Substitutions in a Minibinder Against a DUF493 Domain-Containing Protein from Sulfurimonadaceae

Target, the DUF493 domain-containing protein (possibly one domain of it): MAATCIDADYKGEERYTKISLAYDTDEQYKEINAALAKIHEEHKLDRSVYLTTGSNGRKIIVVEYHDDYDREAGEIFEKLMKMLKIEQCNL
Starting binder, a 90-residue minibinder: GVRVILKDAEKEDRKGRPYTYLLVKILSNGTEIASFKLPNSKETRADLKSVTQTPNSDDTATLTIIFKSDTEEREYLFTVPKGSLTVIRQ

Structure prediction before any mutation:
């Protein structure tokens, strides 16, 4: 099976929330960015988005919230999990 | 032209608590077209590694800004009008 799942990670600190979305394909990249655009339209919270590479060489899109948005970021993480079908893919 | 401005900044969260961060602003011909923040923590104590433009059409370029820390490189991507590129640290 060559297809992999998008993997998601959530890390929260005081006034900082980091959502990491690891992916492999151009299609996954496009899906993540579409989901992030929809999230931004719905929540309109100040954020930044960047790319990085994980320790295993896997590509990661990171979304950061730099304010006291702990509750909203948790909601956003749950929405991203659902929109990107992350649990379903891993079953 | 395109200017990338780096500035130490302070902001209050919604509970009135102050915090500091590095603000990166991207200006095109004097108008801010984008910005982003690096939080002031160990994970965000990153040095600017590069700022580059790569044409992506007749009129626009991909602006790539890379910050490097002990643990990661952060790659920020923007579409900007073609033009000169200047980096300013305030």
């Amino acid at each position: 099976m060559a297809a992999t799942c998008i993997d998601a990670d959530y890390k929260g600190e005081e006034r900082y929330t980091k959502i990491s979305l690891a992916y492999d394909t151009d299609e996954q990249y496009k899906e993540i960015n579409a989901a992030l655009a929809k999230i931004h339209e719905e929540h309109k919270l100040d954020r930044s988005v960047y790319l990085t590479t994980g320790s295993n060489g896997r590509k990661i899109i990171v979304v950061e919230y730099h304010d006291d948005y702990d509750r909203e970021a948790g909601e956003i993480f749950e929405k991203l999990m659902k929109m990107l079908k992350i649990e379903q893919c891993n079953l | 032209g395109v200017r990338v401005i780096l500035k130490d900044a302070e902001k209050e969260d919604r509970k009135g608590r102050p915090y500091t961060y590095l603000l990166v602003k991207i200006l095109s011909n004097g108008t801010e077209i984008a910005s982003f923040k690096l939080p002031n923590s160990k994970e965000t104590r990153a040095d600017l590694k590069s700022v580059t433009q790569t044409p992506n059409s007749d009129d626009t370029a991909t602006l790539t800004i890379i910050f490097k820390s002990d643990t990661e490189e952060r790659e920020y991507l923007f579409t900007v009008p073609k033009g000169s590129l200047t980096v300013i640290r305030q």

The site on the target combined a strand running from Arg47 to Thr52, the neighboring strand residues Lys18 and Glu64, and loops holding Arg15, Tyr16, Asp46, His66, Asp67 and Asp68. It was a mixed surface, with acidic and basic residues around a few greasy or aromatic ones.

The starting binder met it mostly with its own strands. In strand 6, binder Glu75 formed a backbone-to-backbone hydrogen bond with target Leu51, Leu77 packed on that same leucine, Tyr76 lay against target Val49 and Tyr50, and Arg74 paired its charge with target Glu64. Just before that strand, binder Glu72 reached target Lys18 and Tyr50. In strand 3, binder Lys37 formed a salt bridge with target Asp46, and Pro39 sat against target Tyr16 and His66. Binder Lys11 and Arg14 faced the acidic loop around target Asp67 and Asp68. None of these proteins was made or tested in a laboratory: the structures and the binding outcomes are all computed.

The first design carried two substitutions, L38A in strand 3 and D59G in strand 5. Its predicted binding was much weaker, so the starting binder remained the best design so far. Neither Leu38 nor Asp59 had held a steady contact with the target, and the model could not settle on a reliable placement for the changed binder. The contacts therefore do not explain the loss, nor do they show which substitution mattered.

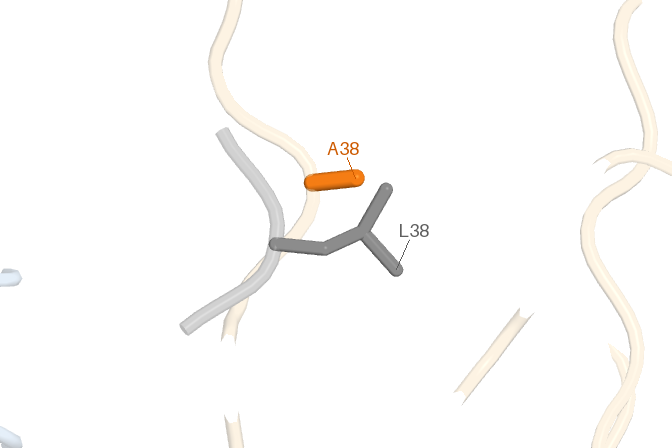
L38A in strand 3 of the binder, with the old side chain in gray and the new one in orange; target residues are blue in these close-ups, but none lies near enough to be drawn here. Here and below, any dashes link polar atoms that lie close in one sampled model; a bond that most other predictions lack is treated as absent in the text.

The next design had a single substitution, R74N, in strand 6. It was expected to be a far weaker binder, and the starting binder was kept. Arg74 had packed on target Tyr50 and formed a salt bridge with target Glu64. Asparagine is shorter and carries no charge, so it could not replace that salt bridge, which probably contributed to the loss. The variant had no dependable predicted placement.

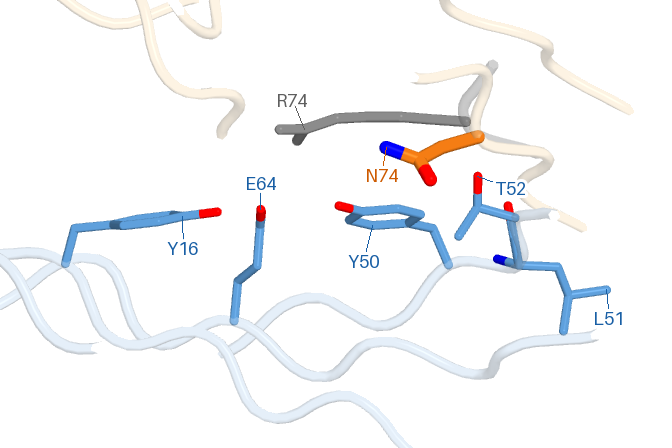
R74N in strand 6, near target residues Tyr16, Tyr50, Leu51, Thr52 and Glu64.

P39A in strand 3 was then combined with L77E in strand 6. Predicted binding was weaker, and the starting binder stayed in place. Pro39 had touched target Tyr16 and His66, whereas Ala39 kept only the tyrosine. Leu77 had packed on target Leu51, and Glu77 made no steady contact; neighboring Glu75 lost its packing on that leucine too. A charged side chain is a poor partner for a greasy one, a likely part of the problem, though the two substitutions were not separated.

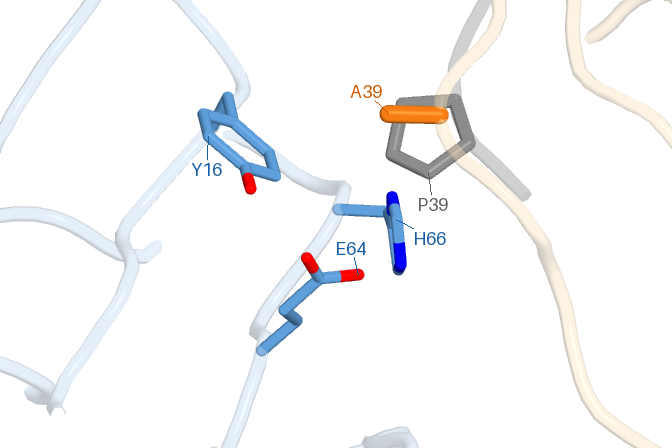
P39A in strand 3, near target residues Tyr16, Glu64 and His66.

Another pair joined K37L in strand 3 to L77F in strand 6. This design was expected to bind much more weakly and was not carried forward. Lys37 had formed a salt bridge with target Asp46, packed on target His66 and used its backbone to hydrogen-bond with that histidine. Leucine can offer Asp46 neither a charge nor a hydrogen bond, which may have hurt. Phe77 replaced a leucine that had packed on target Leu51, but without a trustworthy pose its new contacts cannot be judged, and the two effects cannot be told apart.

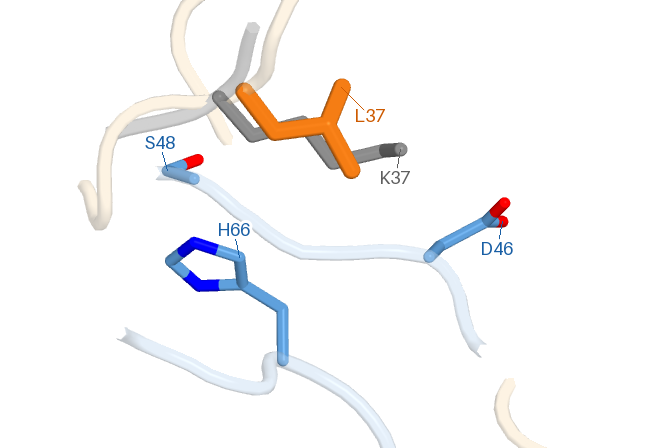
K37L in strand 3, near target residues Asp46, Ser48 and His66.

T44S changed one residue in the loop after strand 3. Predicted binding fell by a large margin, leaving the starting binder as the best design so far. Thr44 had no steady contact with the target, and the two side chains differ by only one methyl group. The model gave no firm placement for the variant, and nothing in the contacts accounts for so large a drop.

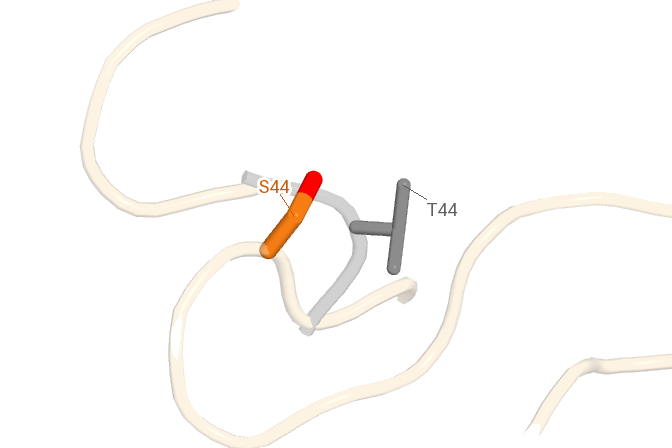
T44S in a binder loop, with no target residue near enough to be drawn.

Two positions changed in the next design: P18L in strand 2 and Y76I in strand 6. It was expected to be a weaker binder, and the starting binder was retained. Residue 18 brushed only lightly against target Arg15 both before and after. Tyr76 had packed on target Val49 and Tyr50, while Ile76 kept only Tyr50. Isoleucine is smaller and lacks the aromatic ring, so reduced coverage is a plausible cause. Some backbone hydrogen bonds were gained along the strands, but Glu72 lost its bond to target Tyr50 and Asp13 its packing on target Arg15. The pair leaves the blame unassigned.

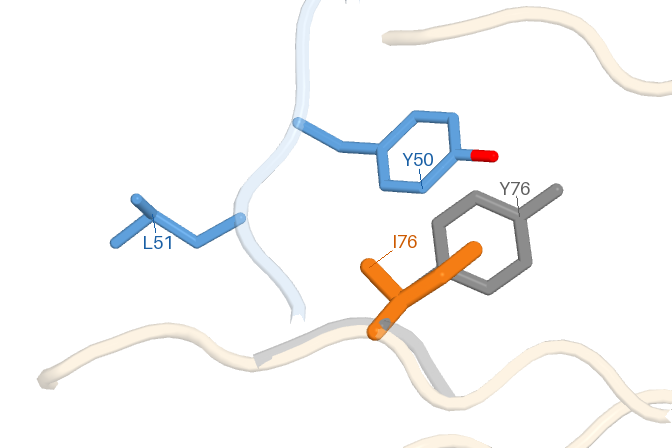
Y76I in strand 6, near target residues Tyr50 and Leu51.

A46H placed a histidine in the loop following strand 3. Predicted binding was stronger, and this design became the best so far, so His46 was carried forward. Neither Ala46 nor His46 made a steady contact with the target. Elsewhere, binder Arg14 gained a salt bridge with target Asp70 but lost its packing on target Tyr69 and its hydrogen bond to the backbone of target Asp68, while binder Asp13 lost its salt bridge with target Arg15. These mixed changes do not explain the gain.

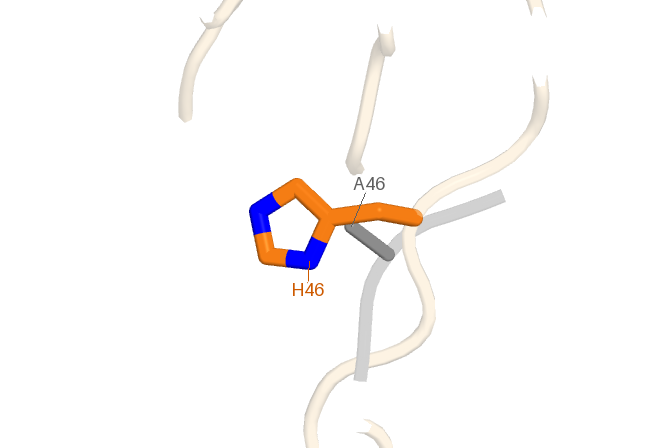
A46H in a binder loop, with no target residue near enough to be drawn.

E75Q, in strand 6, was tried on the His46 design. Predicted binding was about the same, so the substitution was not kept. Residue 75 held its backbone-to-backbone hydrogen bond with target Leu51 and its packing on that leucine in both versions. Glutamine is close to glutamate in size but has no charge, which suggests that the negative charge mattered little here.

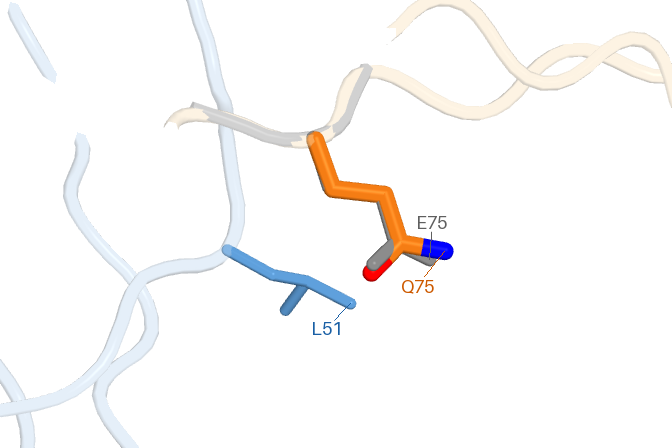
E75Q in strand 6, near target residue Leu51.

The following design paired R14N with E72A, both in loops. It was expected to be a far weaker binder, and the His46 design remained the best so far. Arg14 had packed on target Asp68 and formed salt bridges with target Asp68 and Asp70; asparagine has no charge with which to do the same. Glu72 had come only loosely near target Tyr50 and Thr52. The variant lacked a dependable pose, and the pair does not show which loss counted.

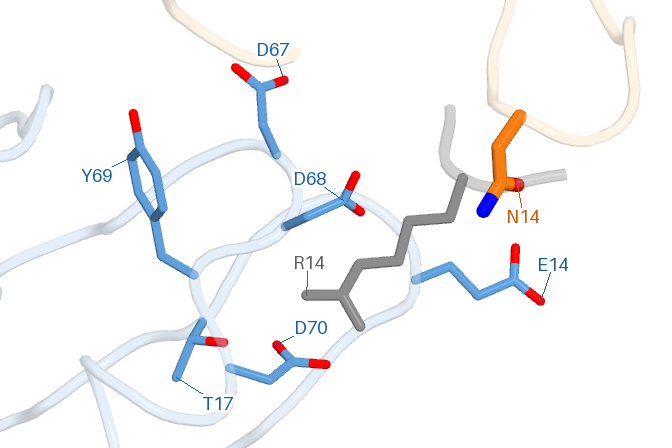
R14N in a binder loop, near target residues Glu14, Thr17, Asp67, Asp68, Tyr69 and Asp70.

K11R in strand 1 was combined with K37E in strand 3. Predicted binding was weaker, and neither substitution was carried forward. Arg11 kept the positive charge of Lys11 but not its salt bridge with target Asp67. Glu37 still packed on target His66, yet the salt bridge with target Asp46 was gone. Putting an acid near an acid favors repulsion, a likely contributor. Binder Arg14 and Arg17 also lost salt bridges, with target Asp70 and Glu14 respectively, so the damage was not confined to one spot.

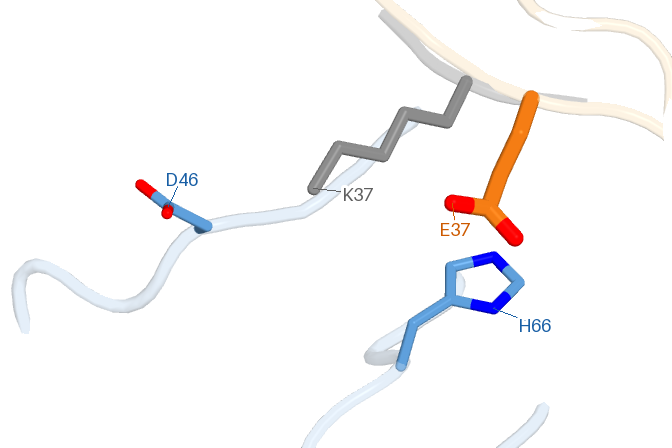
K37E in strand 3, near target residues Asp46 and His66.

L38Q in strand 3 came together with D59G in strand 5. This design was predicted to bind more strongly and became the best design so far, carrying Gln38 and Gly59 forward alongside His46. Neither position had a steady contact with the target before or after. Elsewhere, the backbone of binder Lys37 gained a hydrogen bond to target Ser48, and binder Glu72 gained one to target Thr52, which may have helped. D59G had also appeared with L38A, in a design predicted to be much weaker. The residue at position 38 differed between the two, but so did position 46, so the contrast cannot be pinned on glutamine alone.

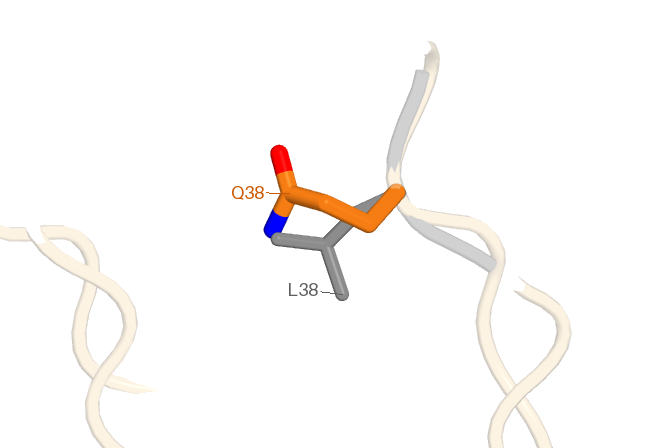
L38Q in strand 3, with no target residue near enough to be drawn.

Y19W in strand 2 and K37Q in strand 3 were tested together. Predicted binding barely moved, and the best design so far was left unchanged. Trp19, like Tyr19, packed on target Arg15, so one aromatic ring stood in for another. Lys37 had formed salt bridges with target Asp46 and Asp67. Gln37 replaced these with a hydrogen bond to Asp46, while keeping its packing on target His66 and its backbone hydrogen bond to target Ser48. A neutral polar side chain thus seemed tolerable at position 37, at least alongside Trp19.

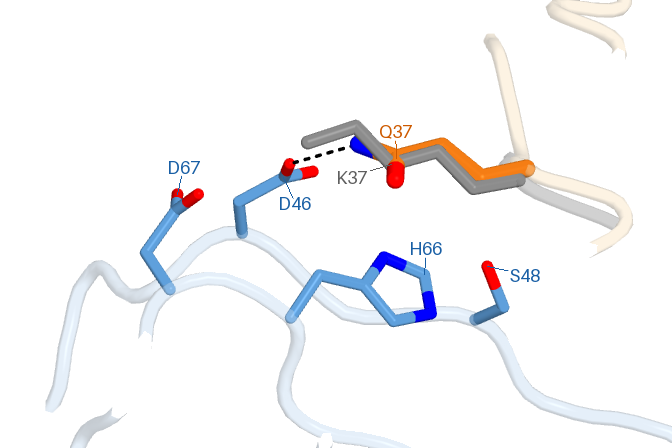
K37Q in strand 3, near target residues Asp46, Ser48, His66 and Asp67.

The next pair was K15H, in a loop, and F36Y, in strand 3. It was expected to be a weaker binder, so both residues stayed as they were. Position 15 made no steady contact with the target in either version, and Tyr36 packed on target Ser48 just as Phe36 had. The visible losses were nearby: binder Lys11 gave up its salt bridge with target Asp67, and the backbone of binder Lys37 its hydrogen bond to target Ser48. Those losses fit the weaker prediction, but which substitution led to them is unclear.

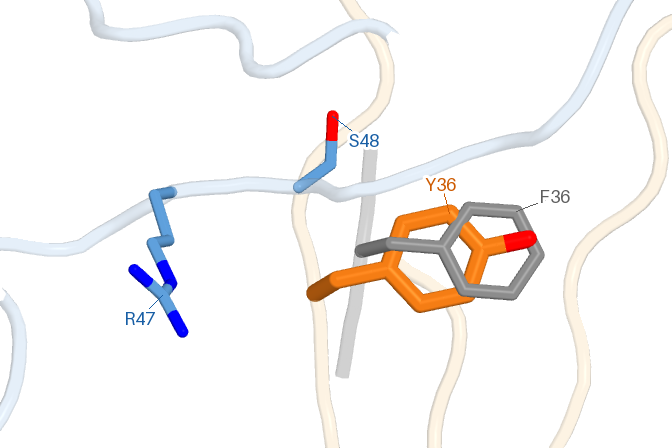
F36Y in strand 3, near target residues Arg47 and Ser48.

K25R was a single substitution in strand 2. Predicted binding was essentially unchanged, and Lys25 was kept. Neither side chain made a steady contact with the target, and both are positively charged, so a small effect is unsurprising. A few hydrogen bonds appeared elsewhere, from binder Arg14 to target Glu14 and Thr17 and from the backbone of binder Asn40 to target Arg15, without any predicted benefit.

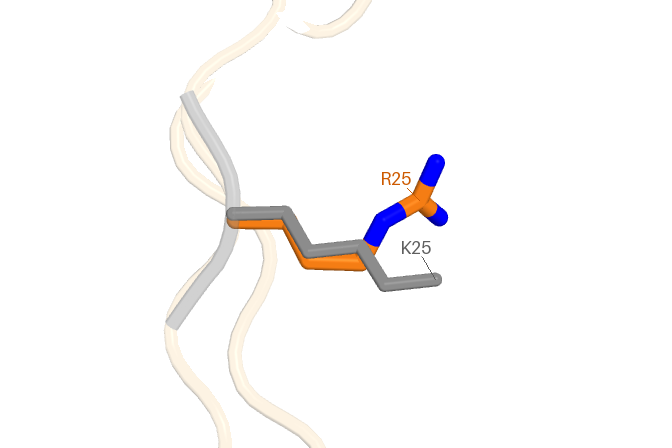
K25R in strand 2, with no target residue near enough to be drawn.

E72A was then made on its own, in the loop just before strand 6. Predicted binding was much weaker, and Glu72 was retained. It had formed a hydrogen bond to target Thr52. Alanine's methyl group cannot make one, which probably contributed to the loss. The binder's whole predicted position also shifted, so the effect may reach beyond that one bond.

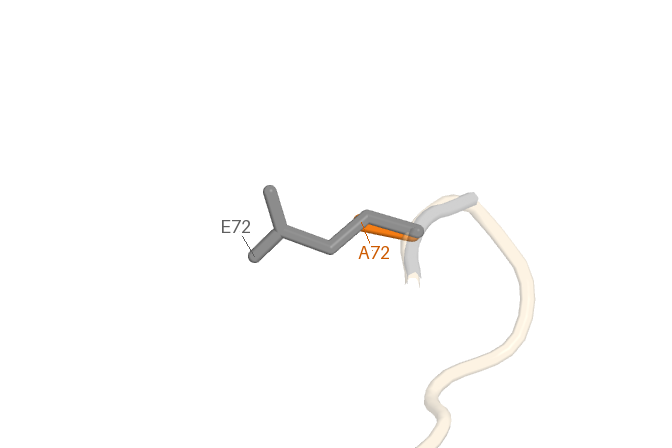
E72A in a binder loop, with no target residue near enough to be drawn.

R14Q, in a loop, was joined by A34G in strand 3. Predicted binding was stronger, and this became the best design so far, with both substitutions kept. Arg14 had packed on target Asp68 and formed a salt bridge with it; Gln14 kept the packing but not the salt bridge. Residue 34 touched nothing on the target in either form. The contacts show a loss rather than a gain, so they do not explain the improvement, and the pair leaves the credit open.

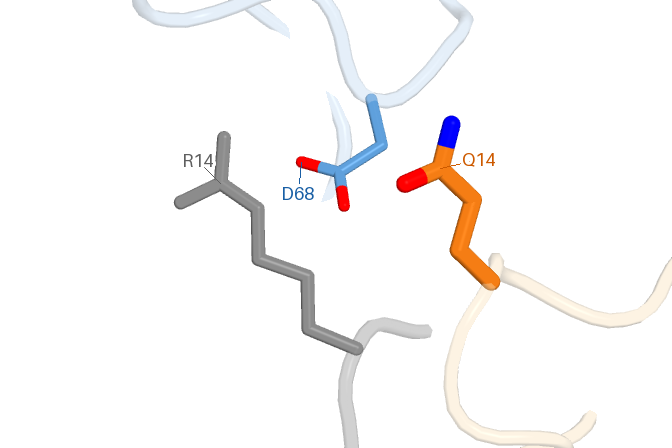
R14Q in a binder loop, near target residue Asp68.

R74W returned to strand 6, now in the improved binder. It was expected to be a far weaker binder, and Arg74 stayed. That arginine packed on target Tyr50, hydrogen-bonded with it and formed a salt bridge with target Glu64, although it also sat near the like-charged target Lys18. Tryptophan is large and aromatic but has no positive charge for Glu64, a probable reason for the drop. No reliable placement emerged.

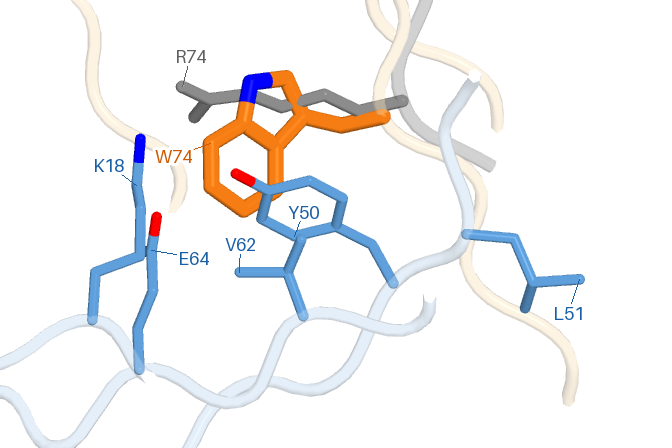
R74W in strand 6, near target residues Lys18, Tyr50, Leu51, Val62 and Glu64.

R74I put a smaller, greasy side chain at the same position. Here too predicted binding was much weaker, and the best design so far was unchanged. Isoleucine can form neither the salt bridge with target Glu64 nor the side-chain hydrogen bond with target Tyr50, which likely counted against it. The model again left the variant without a dependable pose.

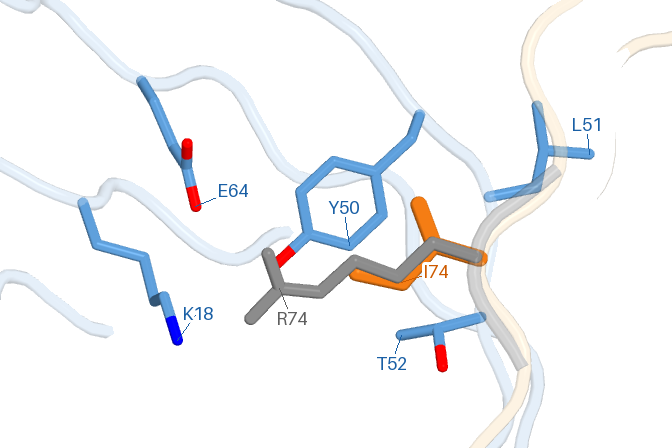
R74I in strand 6, near target residues Lys18, Tyr50, Leu51, Thr52 and Glu64.

E72M and E75R were introduced together, in the loop before strand 6 and in the strand itself. Predicted binding was much weaker, and neither was kept. Met72 packed on target Thr52 but lost the hydrogen bond that Glu72 had made there, a plausible source of harm. Arg75 kept the backbone-to-backbone bond with target Leu51 and packed on it. Binder Lys15 gained a salt bridge with target Glu14, while Pro39 lost its packing on target Tyr16. The share owed to each substitution is unknown.

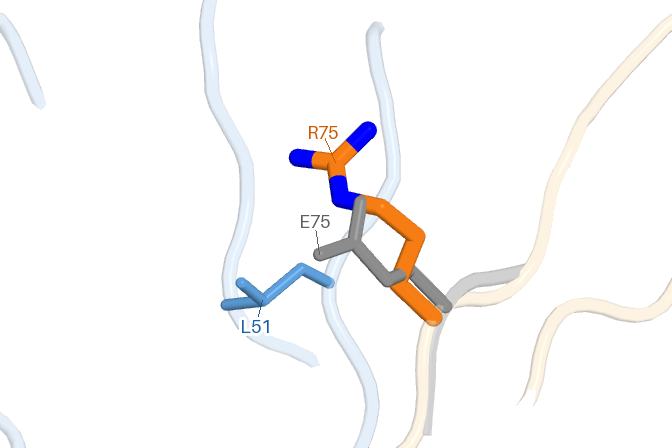
E75R in strand 6, near target residue Leu51.

The best design overall was the one that added R14Q and A34G to A46H, L38Q and D59G. Its predicted binding was much stronger than that of the starting binder, and its interface was modelled with confidence.

Final binder: GVRVILKDAEKEDQKGRPYTYLLVKILSNGTEIGSFKQPNSKETRHDLKSVTQTPNSDGTATLTIIFKSDTEEREYLFTVPKGSLTVIRQ

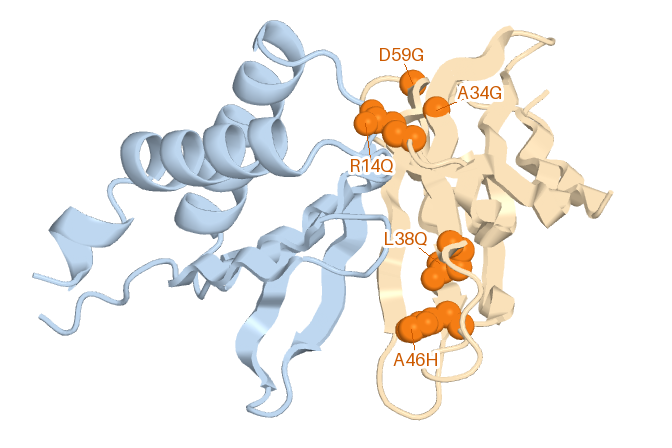
The whole final complex, with the target in pale blue, the binder in pale orange and the side chains that differ from the starting binder as orange spheres.

What the predictions favor against this target is, above all, a strand 6 that lies along target residues Val49 to Thr52. Position 74 has the clearest preference: arginine, facing target Glu64 and Tyr50. Asparagine, tryptophan and isoleucine were each much weaker there as single substitutions, so neutral replacements are best avoided. Position 72 favors glutamate, which can hydrogen-bond with target Thr52. Alanine alone was much weaker, and methionine also did poorly, though only in a pair.

Position 75 seems to depend more on its backbone than on its charge, since glutamine did about as well as glutamate; arginine was seen only beside E72M and cannot be judged. Tyrosine at 76 and leucine at 77 suit the greasy and aromatic patch formed by target Val49, Tyr50 and Leu51. Their replacements all came in weaker pairs, so the advice to keep them is reasonable but not proven.

In strand 3, position 37 favors a side chain that can bond with target Asp46. Lysine served well and glutamine appeared tolerable, while leucine and glutamate appeared only in weaker designs. Proline at 39 covers target Tyr16 and His66, and an aromatic residue at 19 suits target Arg15. Lysine at 11 can pair with target Asp67. At position 14, glutamine was compatible with the best prediction, so a salt bridge to target Asp68 does not look essential.

Finally, positions away from the interface deserve care. A46H strengthened predicted binding and T44S greatly weakened it, though neither residue touched the target. Contacts alone would have foreseen neither result, so even a mild substitution at a distant position is worth checking by itself.